Biochemist: Which surface does the antibody Fv cover on our target, a DUF1257 domain-containing protein from an Armatimonadota bacterium? Here are the sequences.

Target: MSRYVMVKTQLRDLRLLRETLQGMGCSVQEGAAVRLMAGERRADLVAQTPAGSVGFVQAGEDVRAVGMEELLRREAFRRFLEQVTQQYARRQVMAEAERAGYRLVEETVEADNTIRLVVRRW

Starting design: VH: EVQLVQSGAEVKKPGDSLKISCKGSGYTFTKYWIGWVRQKPGKGLEWMGIIYPDDSDTRYSPSSLGQVSISVDKSISTAYLQWSSLKASDTAMYYCARQRDDDLYIFLTYDLDYWGQGTLVTVSS VL: QSVLTQPPSVSAAPGQKVTISCSGSNSNIGLNYVSWYQQLPETAPKLLIYENSKRPSGIPDRFSGSKSGTSATLGITGLQTGDEADYYCGTLGDNGDTWVFGTGTKVTVL

Predicted complex (target, then binder):
């Protein structure tokens, strides 16, 4: 029987996460329940993703993913979470650059999935 | 400097009880799953089960469930594999191994990156 | 109880390439990352490939991994006598809460 688990992520800010998920095209609900076989688990965000329905919970300074254990172990979820983490970091850097009066000039994704951004003042 | 050091070889008879050990060092013992893998003479690797030391969450292969017991003593950073009644078919090399460190800091992978030296268990009539 | 099937043996001359297949199912290899292990004679296994194709530090790039559908493949190029060993694939089992190793492949260097 599948069970629900809560796992740590590198994510910290739910607002930035929500914007990141929405920017990736995910359907996101705030303050919703993750669908369960044996009931429900409250989550701060619930996203409908290519890897299935995933909840996110703020636990102190950490954001944790909540969902069915078997789904969270799958390659598809791990790839999804890597993409979320990458886009989350990109959004964080871009927001700071734009507040400082810079704009994006160049963006590259390197072999290790590191995003390299070149910004310029206008 | 991650090390897993296993207890020494054992020669036993059918029906004997046995508890073998695996002591971890060089890392935070409670944060990583510890797995047990057996290898019968001339045969391949067979995953037996895995335990998360922090809360003793334990998963067994179908063939190991009800046949062996996996446990830990967190205070001495040691995992155990235990039989109440050995069979001749339990003759094998037994390895403990630690869960691979995952960049996402999640305990969901069971692939194993550090292995103990093995404990040879011989059960003969 | 899931089975990951590998050929019992493969062989080639030094410098050549061998490939080792690992056949599973949708519920194991199809859904989950695959790892590979090398077991040199009379030693403990060593992690060789993880997450289908990534190499731990210290593993030379002549070892490669890939996955397609319900099968995974380990490739060894530039075969050396020191590569003579048993090789095992592994992945999460059908329910995602257990592990399973493949049947193992002995690589012989001619």

Structural biologist: The site combines an N-terminal strand and its flanking loops with a helical stretch further along the chain. All structures and outcomes here are computed, so each verdict reflects a predicted interface rather than a measurement. Numbering runs sequentially along each chain, and binder residues carry VH or VL.

Biochemist: How does VH I106H with VL L92D/D97S compare with the start?

Structural biologist: It outperforms the start in silico and becomes the current lead. The starting Fv has no reliable placement on the target. Now VL D92 in CDR-L3 forms a salt bridge with target R73, VL S97 grazes target M1 and R73, and VH H106 in CDR-H3 brushes target V7. The charge pairing is a plausible anchor, but no single substitution can take the credit.

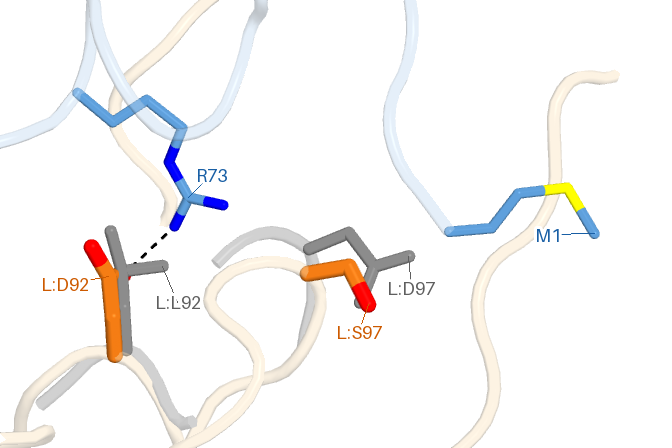
VL L92D/D97S near target M1 and R73, with old side chains gray, new ones orange and target residues blue. Each close-up shows one of several predicted models, with close polar atoms joined by dashes; the text follows the consensus of the predictions, so the two can differ.

Biochemist: What about VL E51D in CDR-L2?

Structural biologist: It performs about the same, so the lead stands. Both acids form a salt bridge with target R78, suggesting that the charge matters more than the extra reach of glutamate.

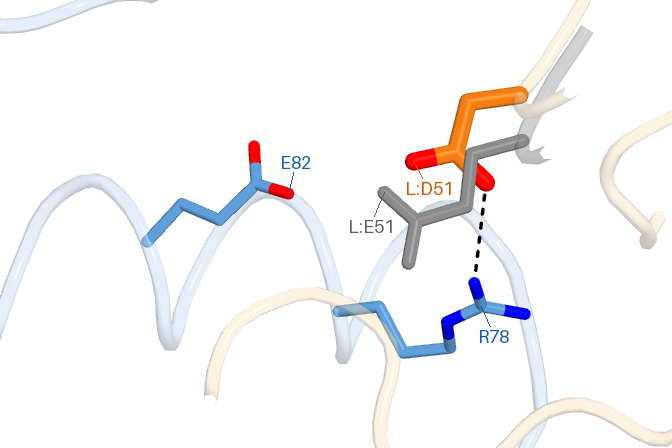
VL E51D beside target R78 and E82.

Biochemist: And VH L104D in CDR-H3?

Structural biologist: The result is level with the lead, which stays. Leucine rests against target E82 and T85, whereas aspartate lies against target Q10. VH F107 gains packing on target F77 and R78, while VH Y105 loses target R78 and VL Y33 loses target R79. The gains and losses may roughly cancel.

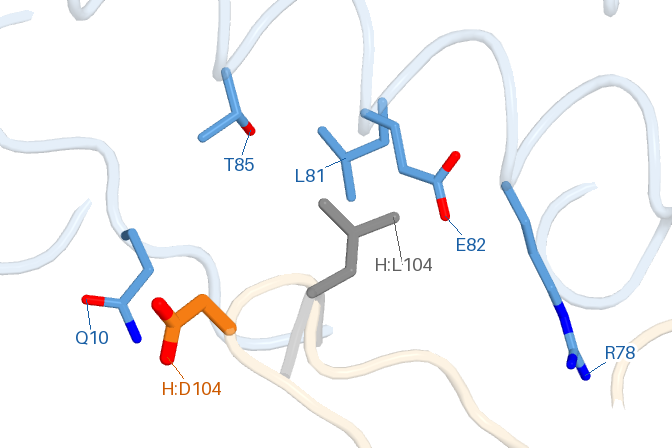
VH L104D with target Q10, R78, L81, E82 and T85.

Biochemist: What does VL S97G do?

Structural biologist: It makes no appreciable difference and is not kept. Serine skims target M1 and R73, and glycine skims only R73. VH L104 also loses its packing on target E82, and VL Y33 on target R79. The serine side chain seems to contribute little.

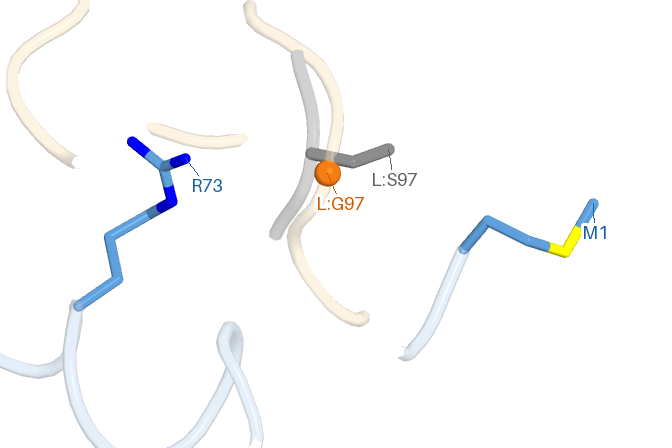
VL S97G near target M1 and R73.

Biochemist: How about VH L108I with VL L31E?

Structural biologist: That pair underperforms in silico and is dropped. In the lead, VH L108 nestles against target V7, L72 and R73, with a backbone hydrogen bond to R73. VL L31 in CDR-L1 lies against target R74 and bonds backbone to backbone with target E75. The variant has no dependable pose. Altered branching or a new charge could disturb these fits, and this pair cannot separate the two.

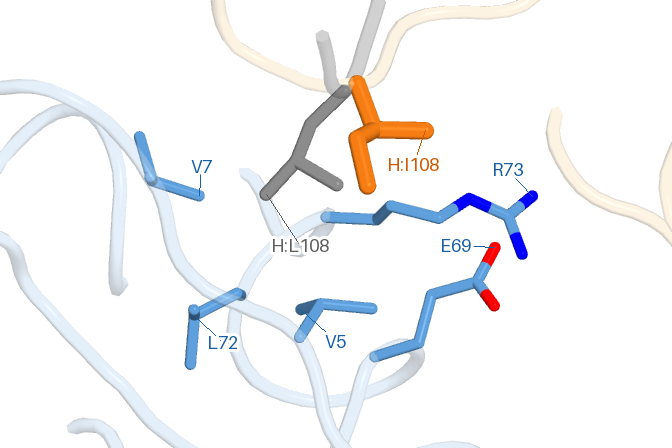
VH L108I among target V5, V7, E69, L72 and R73.

Biochemist: What happens with VH Y110V and VL Y33K?

Structural biologist: They underperform by a wide margin, so the lead is unchanged. VH Y110 in CDR-H3 normally hydrogen-bonds to target E69 and leans on R73, while VL Y33 in CDR-L1 lies across target E75, R78 and R79. The variant cannot be placed reliably. Valine lacks the ring and hydroxyl, and lysine brings positive charge toward arginines, so either could be responsible.

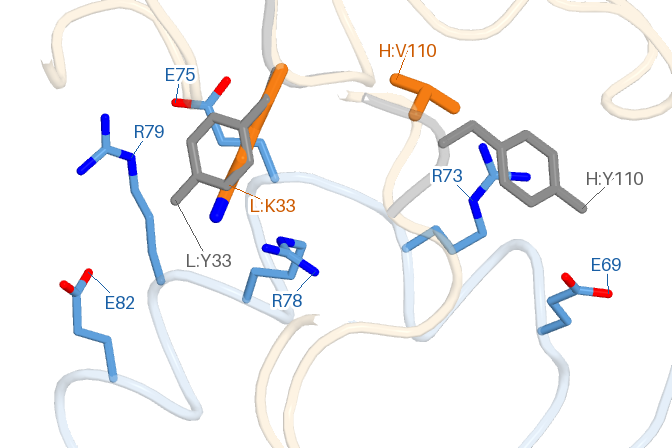
VL Y33K and VH Y110V, laid onto the earlier design's pose, with target E69, R73, E75, R78, R79 and E82.

Biochemist: And VH R59W in CDR-H2?

Structural biologist: It underperforms heavily and is discarded. The arginine forms a salt bridge with target E69, despite sitting near the like-charged target R3. With tryptophan, the binding mode becomes uncertain. Losing the charge pair, adding a bulky ring, or both probably outweigh any relief from repulsion.

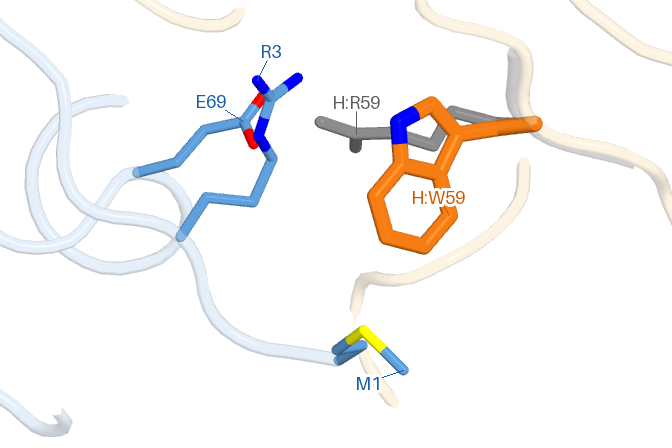
VH R59W, laid onto the earlier design's pose, near target M1, R3 and E69.

Biochemist: How does VH D103F/L104Y fare?

Structural biologist: This variant outperforms the lead and replaces it. VH F103 keeps the backbone hydrogen bond to target Q10 and adds packing against that residue. VH Y104 covers target E82 and T85, as leucine does. The broader aromatic surfaces may fit better, though their separate effects are unknown.

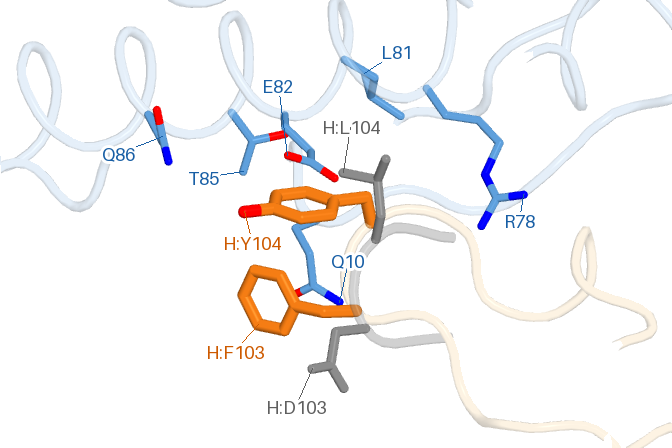
VH D103F/L104Y with target Q10, R78, L81, E82, T85 and Q86.

Biochemist: What about VH Y104D/F107N?

Structural biologist: It underperforms the current lead, which we keep. VH D104 gives up the packing on target E82 and T85 and only brushes target K8, T9 and Q10. VH F103 loses its backbone bond to Q10, while VH position 107 grazes target M6 and V7 either way. Aspartate is neutral when it replaces leucine in the earlier lead, so the cost may reflect the lost tyrosine, the changed neighbor or the asparagine.

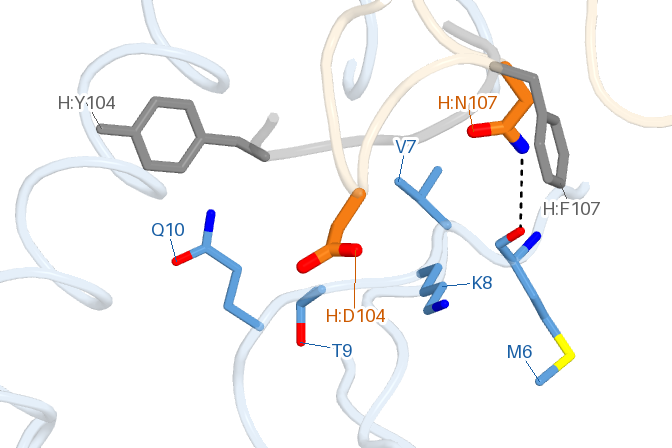
VH Y104D/F107N, with the old binder laid onto the new pose, near target M6, V7, K8, T9 and Q10.

Biochemist: And VL L31E by itself?

Structural biologist: It also underperforms and is set aside. The backbone bond with target E75 survives, but packing on target R74 disappears, with no salt bridge in its place. Further off, VH D102 loses its salt bridge with target R78, and VH F103 loses its hold on target Q10, although VH Y104 now lies against Q10. A nearby arginine apparently does not guarantee that an acid will fit.

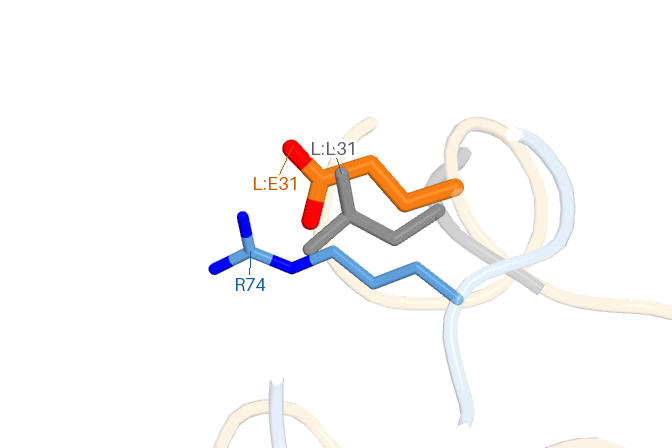
VL L31E beside target R74.

Biochemist: What comes of VL E51W/K54M?

Structural biologist: It underperforms sharply in silico and goes no further. In the lead, VL E51 pairs with target R78, while VL K54, also in CDR-L2, only skims target E82. The variant has no trustworthy pose. Since aspartate is tolerated at VL position 51, I suspect the loss of the acid, but tryptophan's bulk or the methionine could contribute.

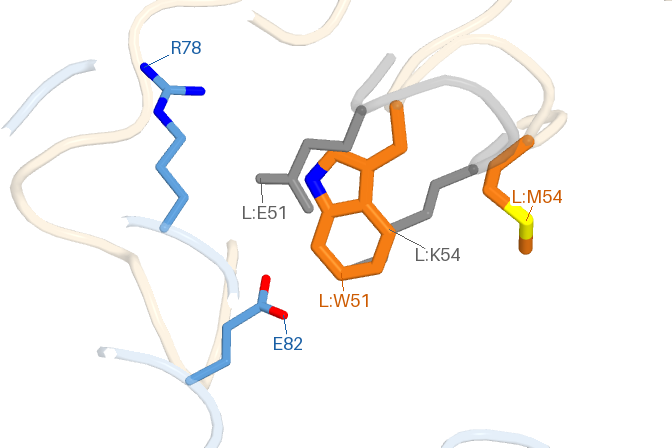
VL E51W/K54M near target R78 and E82.

Biochemist: What about VH F107G?

Structural biologist: Glycine outperforms phenylalanine, giving a new lead. The ring only brushes target M6 and V7, and glycine makes no lasting contact, but neighboring VH L108 gains packing on target V5. Removing the side chain may let CDR-H3 settle more comfortably against the strand.

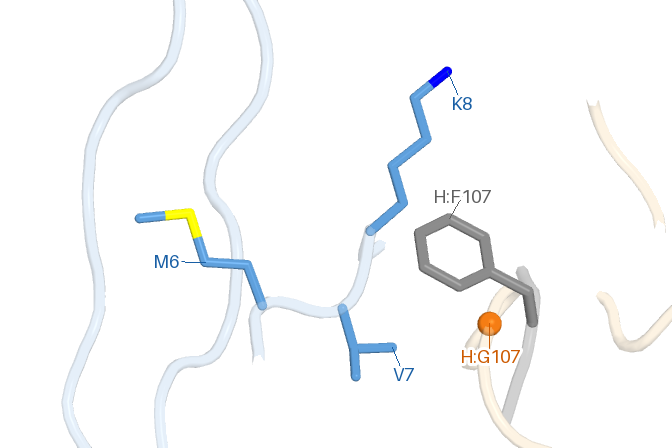
VH F107G near target M6, V7 and K8.

Biochemist: And VH D57M in CDR-H2?

Structural biologist: This one underperforms, so aspartate stays. It forms a salt bridge with target R3, whereas methionine finds no stable partner. The missing charge pair is the likely cause.

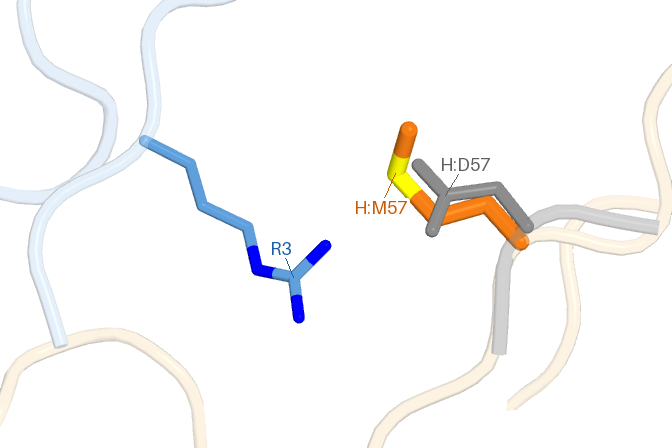
VH D57M beside target R3.

Biochemist: How does VL W99L in CDR-L3 do?

Structural biologist: It outperforms the lead and is kept. Neither side chain touches the target consistently, so the effect is presumably indirect. VH Y105 gains packing on target R73 and VH H106 on target K8. However, VH R59 now sits near the like-charged R73, and VH L108 loses its packing on target V5 and V7 and its backbone bond to R73. These mixed changes do not clearly explain the gain.

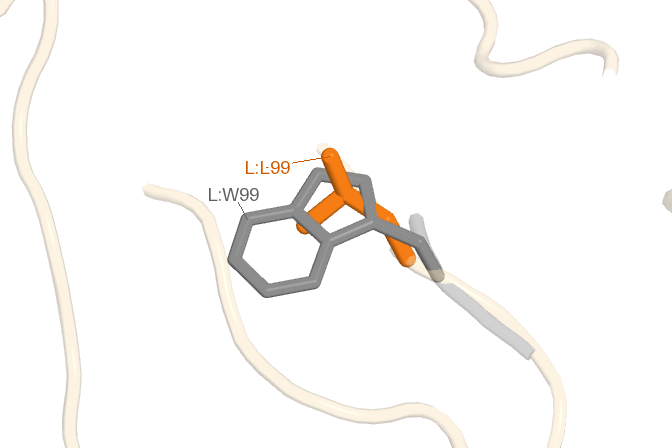
VL W99L, with no target residue close enough to be drawn.

Biochemist: Which design is best overall?

Structural biologist: That last variant, carrying VH D103F/L104Y/I106H/F107G and VL L92D/D97S/W99L. It far outperforms the start in silico, and its interface is confidently predicted.

Final design: VH: EVQLVQSGAEVKKPGDSLKISCKGSGYTFTKYWIGWVRQKPGKGLEWMGIIYPDDSDTRYSPSSLGQVSISVDKSISTAYLQWSSLKASDTAMYYCARQRDDFYYHGLTYDLDYWGQGTLVTVSS VL: QSVLTQPPSVSAAPGQKVTISCSGSNSNIGLNYVSWYQQLPETAPKLLIYENSKRPSGIPDRFSGSKSGTSATLGITGLQTGDEADYYCGTDGDNGSTLVFGTGTKVTVL

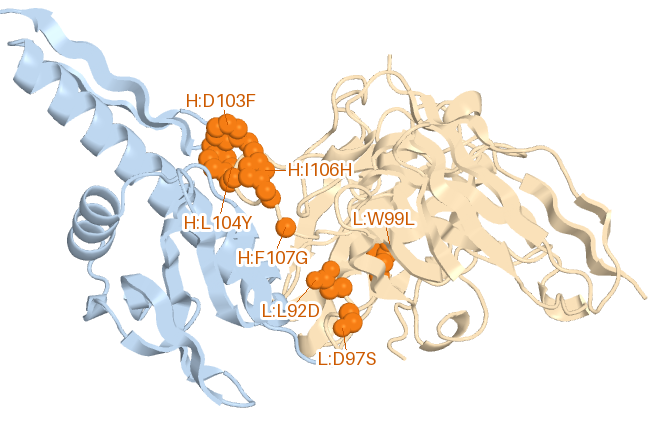
The whole final complex, with the target pale blue, the binder pale orange and side chains that differ from the start as orange spheres.

Biochemist: So what does this target want from a binder?

Structural biologist: The predictions favor acids facing its arginines: VH D57 for target R3, VL D92 for target R73, and VH D102 and VL E51 for target R78, with aspartate also acceptable at VL position 51. Basic VH R59 and framework residue VL K67 answer target E69 and E75, respectively.

They also favor an aromatic CDR-H3. VH Y105 spans target V7, L72, R73, F77, R78 and L81, VH Y104 covers target E82 and T85, and VH F103 lies against target Q10. VH H106 pairs backbone to backbone with target K8 and hydrogen-bonds to Q10. In CDR-L1, leucine at VL position 31 suits target R74, and VL Y33 covers target E75, R78 and R79. Away from steady contact, the smaller VH G107 and VL L99 are preferred.

The predictions argue against trading salt bridges for hydrophobic side chains or putting glutamate at VL position 31. They also discourage replacing VH Y110 and VL Y33 together, though their individual roles remain unresolved.